A helical minibinder on a Flavobacteriales protein

The surface covered by this binder was a patch of beta strands and neighboring loops on a carboxypeptidase regulatory-like domain-containing protein from a Flavobacteriales bacterium. Aromatic and other hydrophobic side chains lay along the strands, while the loops were mostly polar. The binder, 67 residues long, laid two helices across this patch.

Target sequence: MHRPRSYMYAFLVMLSCITVLSGCYKEKPTKAAITVVDVNNKPVADATVRLYCNTTNCIVDVTEQTGSDGTANFDFKNNTEYMLFIEAYKGALKSSPNNYISLQERKTGSLTVMIK

Starting binder: QDQQQDDDDNQDQQQFEQNLQQLKDLLRRERQQGGGPEAQRRIQRIEEFLQQFQQRYQQQQQQRQQQ

In silico complex, binder last:
Amino acid sequence: MHRPRSYMYAFLVMLSCITVLSGCYKEKPTKAAITVVDVNNKPVADATVRLYCNTTNCIVDVTEQTGSDGTANFDFKNNTEYMLFIEAYKGALKSSPNNYISLQERKTGSLTVMIK
Amino acid sequence: QDQQQDDDDNQDQQQFEQNLQQLKDLLRRERQQGGGPEAQRRIQRIEEFLQQFQQRYQQQQQQRQQQ
């Protein structure tokens, strides 16, 4: 039992997938969501979060403030992988300098950091 | 009298060691997957970041000694 139409249909489906990837898909950015909490594990609004790297293939230095839920959201235009140091602070309260996040291409990474 | 400062320093060291171990484990997993040029580039990136991560901690400790 052979169906030549099945091969044409499979070819058309593959061609449609290629066309959809080229013409219809919107580029998903690489994103980070950093939540800042205090020593009581409560979200901290209006804290400053800085993500940065300075390596051979990574020059990033971006800063965002946390909203009412304690989260700062980052949207990276290049949509690549990143390994970034994290600094979070509000007034005299600050996070450990040993925090980092590893971001996967076109995905949202998240991490909670504490300031004290 | 300085127990709170000693506790904070101990917590920073524990966080550094945990994060260092996580980076080392990531590197081990990437090396075990073996691979082509993309895997080698990821391994190099992790190695470079790990080196900077350790150097920053050493610099932090040196500044604390100078203060």

All structures and binding effects described here were computed, and none has been tested by experiment. Each step made one or two swaps in the working design, meaning the best binder up to that point, and was judged against it.

The first step changed the binder's Phe49 to Tyr, and the variant was predicted to bind far worse. Phe49, on the second helix, had nestled against the target's Met83, Leu84, Phe85 and Tyr100. With tyrosine, the binder could not be placed reliably. The added hydroxyl may have found neither room nor a hydrogen-bond partner in this greasy spot. Phenylalanine stayed.

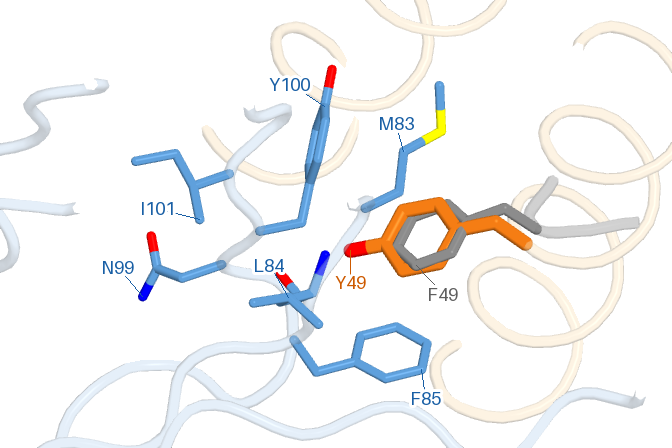
Phe49 to Tyr near the target's Met83, Leu84, Phe85 and Tyr100, with the old side chain in gray, the new one in orange and target residues in blue. These views use one predicted model apiece and draw its polar contacts as dashes; a bond that most other predictions lack is treated as absent in the text.

Two swaps on the first helix, Asp9 to Ile and Gln11 to Glu, were together predicted to stabilize the complex. Position 9 had no lasting contact with the target before or after. At position 11, a hydrogen bond to the target's Lys116 became a salt bridge, and the binder's Arg42 also settled against the target's Glu81. The charge pair was a plausible source of the gain, though neither swap was tried alone. Both entered the working design.

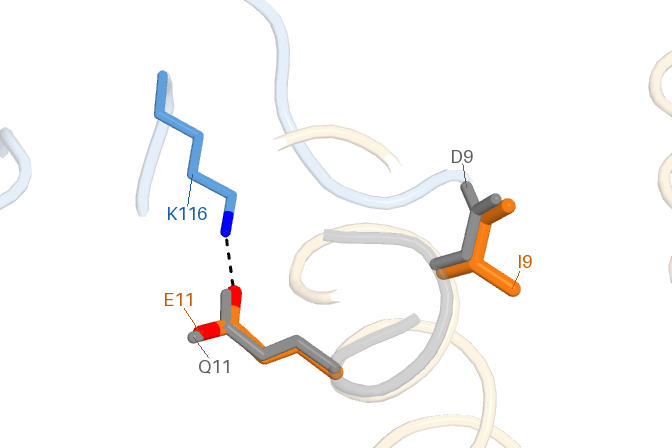
Asp9 to Ile and Gln11 to Glu, shown with the target's Lys116.

Changing the binder's Arg45 to Gly left predicted binding about the same. This second-helix position lost its salt bridge to the target's Glu81, while the binder's Glu48 picked up a hydrogen bond to the target's Thr56. The bridge may have been worth little, as is common for charge pairs exposed to water. The swap was not kept.

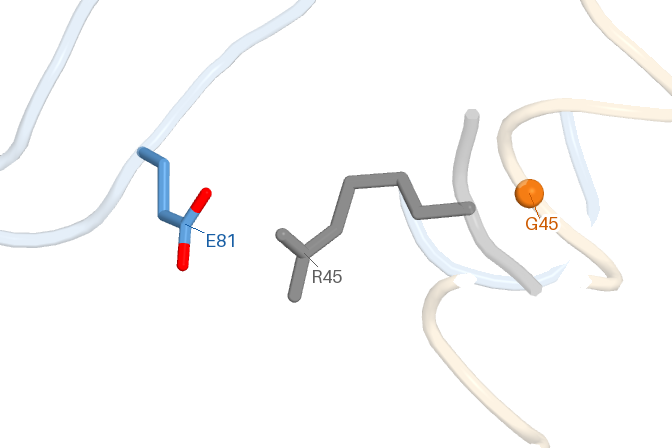
Arg45 to Gly beside the target's Glu81.

With Leu23 to Ile, on the first helix, the binder was predicted to bind better. Leucine had rested on the target's Tyr100, and isoleucine reached Met83 as well. On the other helix, Glu48 gained hydrogen bonds to the target's Thr55 and Asn57. Branching closer to the backbone apparently suited this hydrophobic surface, and Ile23 was carried forward.

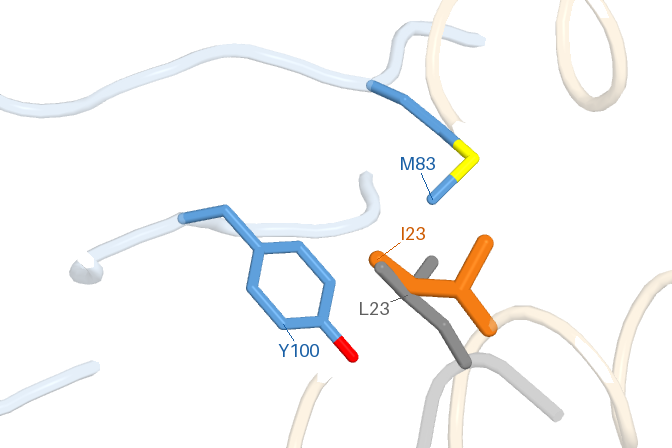
Leu23 to Ile with the target's Met83 and Tyr100.

The next step paired Glu48 to Lys with Phe49 to Ala and was predicted to destabilize the complex severely. No dependable binding arrangement emerged. One swap reversed the charge of a side chain that had hydrogen-bonded to the target's Thr55 and Asn57, and the other removed the ring from the hydrophobic patch. Either could have been enough, and both were dropped.

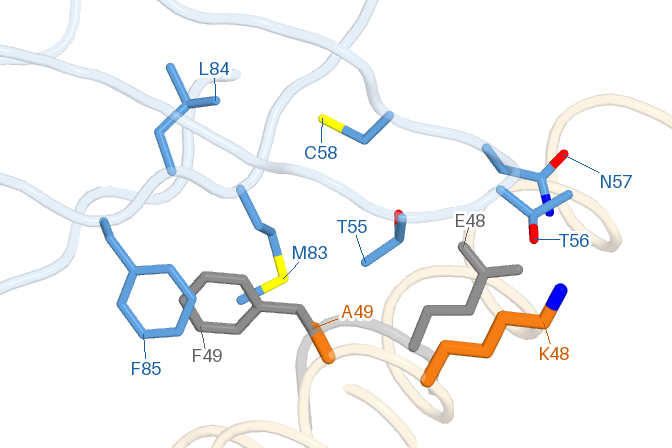
Glu48 to Lys and Phe49 to Ala, overlaid on the earlier design's pose, with the target's Thr55, Asn57, Met83 and Phe85.

Glu48 to Arg together with Phe53 to Asn also gave a binder predicted to bind far worse. Again its position on the target was uncertain. The binder's Phe53 had lain against the target's Phe85 and Asn98, a surface that small, polar asparagine would cover poorly. That loss could not be separated from the charge reversal at position 48, and neither swap was kept.

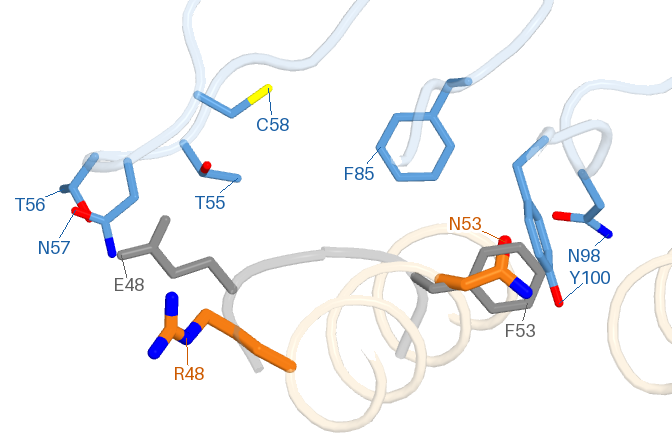
Glu48 to Arg and Phe53 to Asn near the target's Thr55, Asn57, Phe85 and Asn98.

On the first helix, Gln15 to His made no real difference to predicted binding. Glutamine had leaned on the target's Asn98, whereas histidine only grazed it. Close packing here seemed dispensable, and the working design kept glutamine.

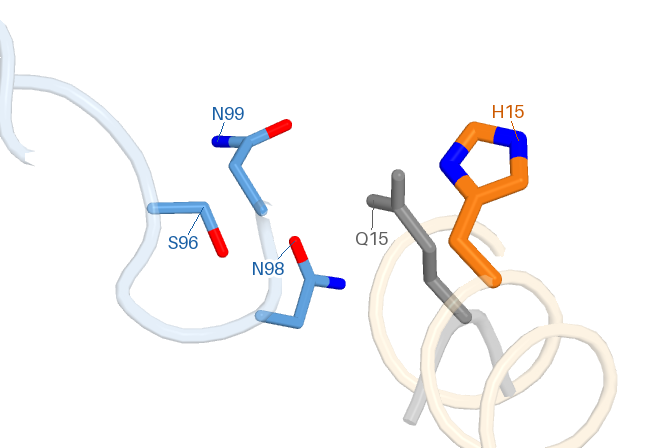
Gln15 to His beside the target's Ser96, Asn98 and Asn99.

A large drop in predicted binding followed the swap of the binder's Arg56 to Tyr. From the second helix, arginine had lain across the target's Phe85 and hydrogen-bonded to its Tyr52 and the backbone of Pro97. Tyrosine kept only the Phe85 contact. Covering that ring was apparently not enough without arginine's long reach and charged, hydrogen-donating tip, so Arg56 remained.

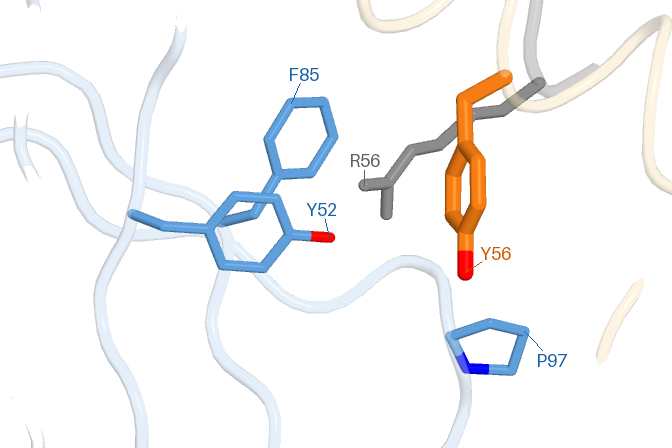
Arg56 to Tyr among the target's Tyr52, Phe85 and Pro97.

Gln15 to Trp was predicted to destabilize the complex. The large ring left the target's Asn98 and merely brushed Ser96 and Asn99, and the binder's Asp12 lost a backbone hydrogen bond with Asn98. Since histidine had been tolerated, tryptophan's bulk may have disturbed the helix's fit against this loop. The swap was discarded.

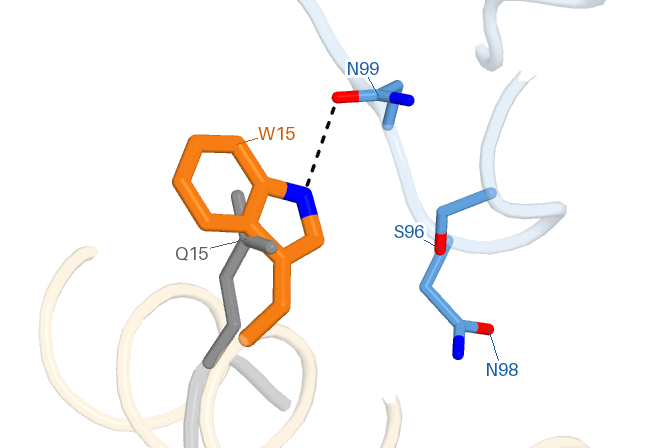
Gln15 to Trp beside the target's Ser96, Asn98 and Asn99.

When the binder's Ile23 was changed to Thr, it was predicted to bind much worse. Threonine hydrogen-bonded to the target's Tyr100 but gave up the packing on that ring and on Met83. Elsewhere, the binder's Gln22, Phe49 and Gln52 lost contacts with the target's Tyr100, Leu84 and Asn54, respectively. Threonine branches as isoleucine does, so the site seemed to need hydrophobic bulk as well as shape. Isoleucine was retained.

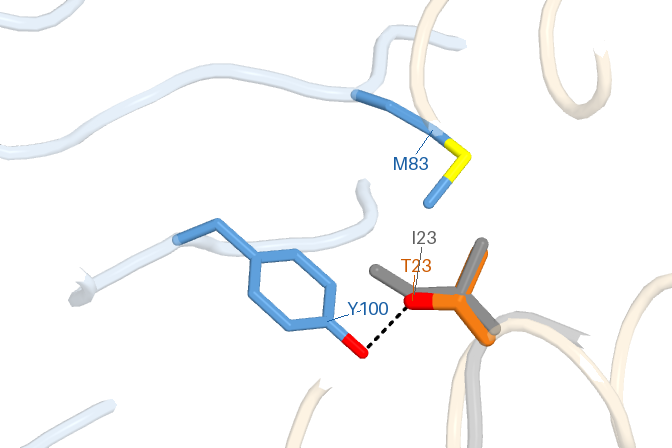
Ile23 to Thr with the target's Met83 and Tyr100.

Predicted binding held roughly steady with Gln52 to His on the binder's second helix. Histidine still sat against the target's Thr55 and Phe85 but lacked glutamine's hydrogen bond to the Asn54 backbone, and the binder's Glu48 lost some of its hydrogen bonding too. These losses appeared affordable, but nothing was gained and glutamine stayed.

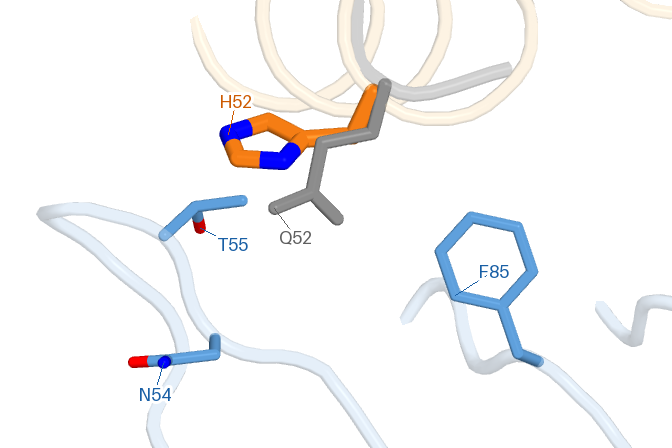
Gln52 to His near the target's Asn54, Thr55 and Phe85.

The variant carrying Phe16 to Leu, on the first helix, was predicted to bind worse. Phenylalanine had touched the target's Pro97 and Asn98, and leucine touched only Asn98, although the binder's Phe53 gained contact with the target's Tyr100. A broad, flat ring may have fitted this site better than a branched chain. Leucine was not adopted.

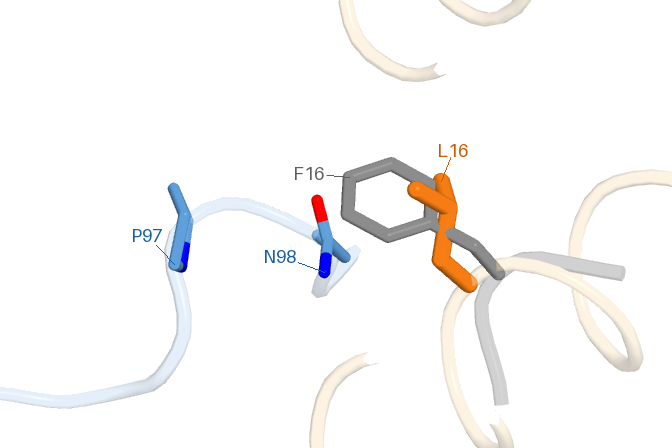
Phe16 to Leu beside the target's Pro97 and Asn98.

Ala39 to Gln combined with Gln52 to Ser was predicted to be roughly neutral. Position 39, on the second helix, had no persistent target contact in either form. Serine still met the target's Phe85 but no longer reached Asn54 or Thr55, another sign that binder position 52 was forgiving. The working design was unchanged.

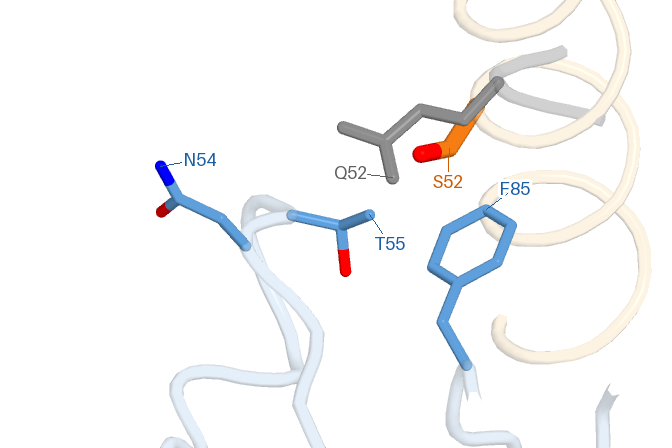
Gln52 to Ser near the target's Asn54, Thr55 and Phe85.

Swapping the binder's Phe16 to Tyr was predicted to stabilize the complex. Tyrosine packed against the target's Asn98, and the binder's Gln60 gained a hydrogen bond to the same residue. Like leucine, tyrosine lost the Pro97 contact, so its direct contacts did not explain the opposite outcomes. Keeping an aromatic ring while adding a hydroxyl may have suited the polar loop. Tyr16 joined the working design.

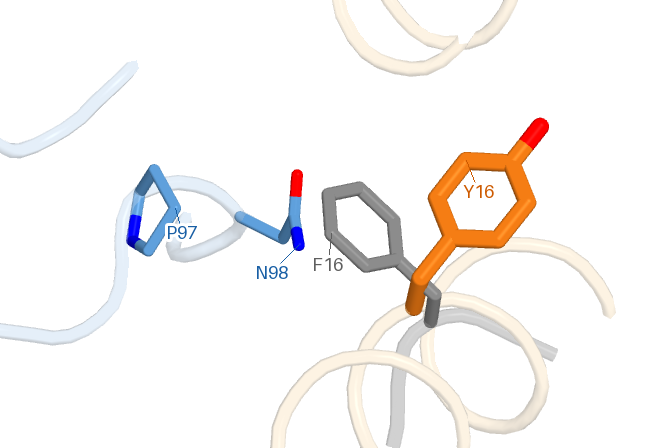
Phe16 to Tyr beside the target's Pro97 and Asn98.

Arg45 to Met and Gln60 to Arg, both on the second helix, produced a design predicted to bind better. Methionine traded the salt bridge for packing along the target's Glu81, Tyr82 and Met83. Arg60 preserved glutamine's contact with the target's Pro97 and its hydrogen bond to Asn98. The binder's Asp12 and Gln15 also made new contacts with Asn98, while Gln15 and Arg56 lost hydrogen bonds to the target's Asn99 and Pro97, respectively. Wider hydrophobic coverage may have helped, but the credit belonged to the pair, and both were kept.

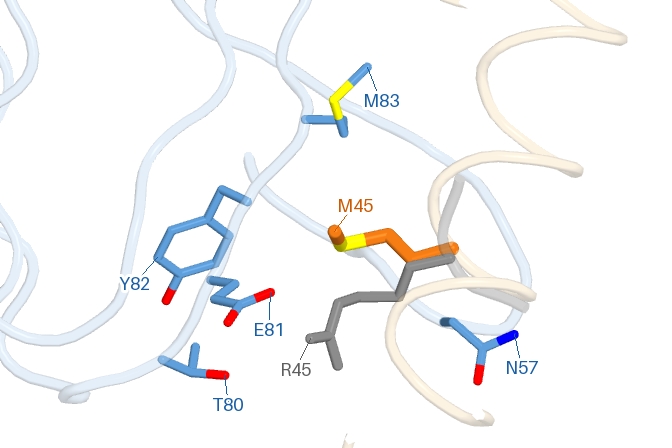
Arg45 to Met with the target's Glu81, Tyr82 and Met83.

Making Arg56 to Val and Arg60 to Ser together was predicted to destabilize the complex greatly. Valine still touched the target's Phe85 but could not hydrogen-bond to Tyr52, and serine lost hold of the target's Pro97 and Asn98. Contacts also shifted around the binder's Asp12, Tyr16 and Arg42. The short side chains probably could not span the gap, though their separate costs were unknown. Both arginines stayed.

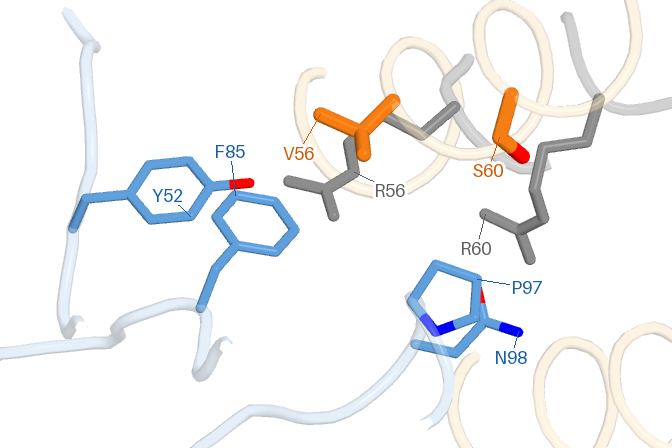
Arg56 to Val and Arg60 to Ser with the target's Tyr52, Phe85, Pro97 and Asn98.

With Glu48 to Asp, the binder was predicted to bind far worse. Glutamate had hydrogen-bonded to the target's Thr55 and Asn57 and to the backbone of Thr56 and Asn57. Aspartate, with the same charge but one carbon fewer, only rested on Thr55. The binder's Leu26 also lost contact with the target's Met83, and Arg42 lost its salt bridge to Glu81. The carboxylate seemingly needed glutamate's full length to reach the loop, and Glu48 was retained.

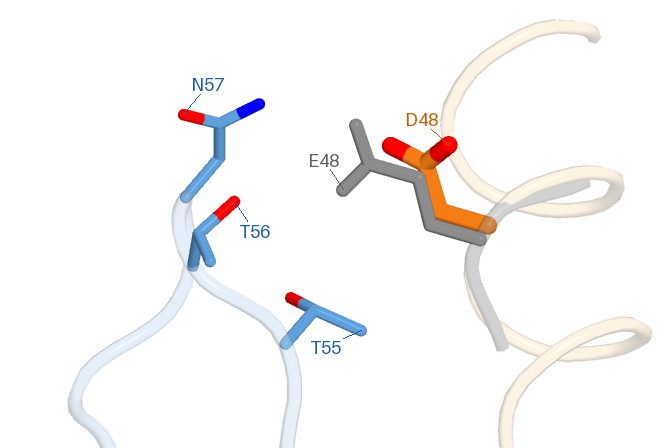
Glu48 to Asp near the target's Thr55, Thr56 and Asn57.

Tyr16 to Pro with Glu48 to Ala brought a steep fall in predicted binding. Alanine touched the target's Thr55 but could make none of glutamate's hydrogen bonds. Proline packed on the target's Asn98, which tyrosine by then only skimmed, yet proline tends to distort helices, and the binder's Asp12 lost its backbone hydrogen bond with Asn98. Either swap could have done the damage, and both were set aside.

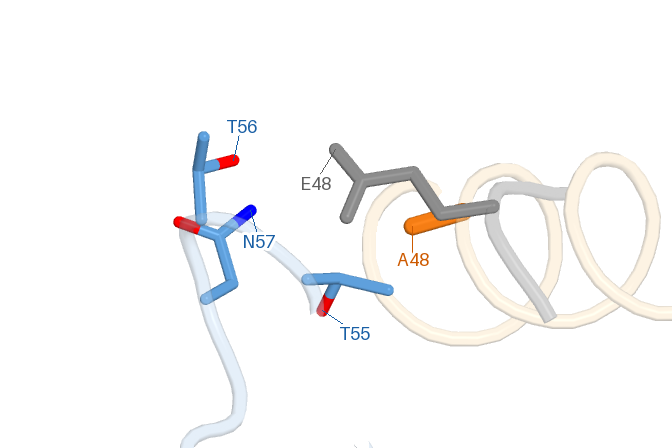
Glu48 to Ala near the target's Thr55, Thr56 and Asn57.

The combination of Ile23 to Tyr and Arg56 to Asp was predicted to destabilize the complex substantially. Tyrosine kept contact with the target's Met83 and Tyr100, while aspartate hardly reached Phe85 and lost the bond to Tyr52. The binder's Leu26 and Arg60 also lost contacts with the target's Met83 and Asn98, respectively. Earlier results made the loss of Arg56 a likely cause, but crowding at position 23 could not be excluded. Neither swap was kept.

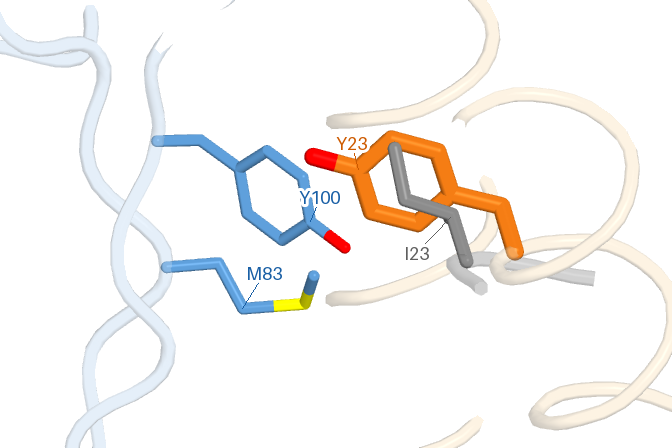
Ile23 to Tyr with the target's Met83 and Tyr100.

The best design overall therefore carried Asp9 to Ile, Gln11 to Glu, Phe16 to Tyr, Leu23 to Ile, Arg45 to Met and Gln60 to Arg. It was predicted to bind far better than the starting binder, with a confidently modeled interface.

Final binder: QDQQQDDDINEDQQQYEQNLQQIKDLLRRERQQGGGPEAQRRIQMIEEFLQQFQQRYQQRQQQRQQQ

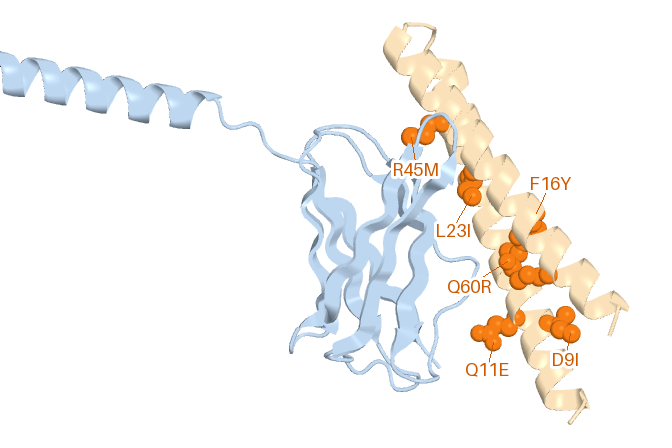
The final complex, with the target in pale blue, the binder in pale orange and side chains that differ from the start as orange spheres.

For this target, the predictions favored hydrophobic cover over its Met83, Leu84, Phe85 and Tyr100, provided chiefly by phenylalanine at binder position 49 and isoleucine at 23, with the binder's Phe53 alongside. They also favored long polar side chains at the edges: glutamate at 48 to reach the target's Thr55 to Asn57, and arginine at 56 to cross its Phe85 and bond to Tyr52. An aromatic ring, preferably tyrosine, did best at binder position 16. Glu11 facing the target's Lys116, Met45 beside its Met83 and Arg60 at its Asn98 were favored only as parts of paired swaps. Binder position 52 was tolerant, and 15 accepted histidine. The predictions argued against a hydroxyl on the ring at 49, a small polar residue at 23, tryptophan at 15, leucine at 16, and shortening Glu48 or replacing Arg56.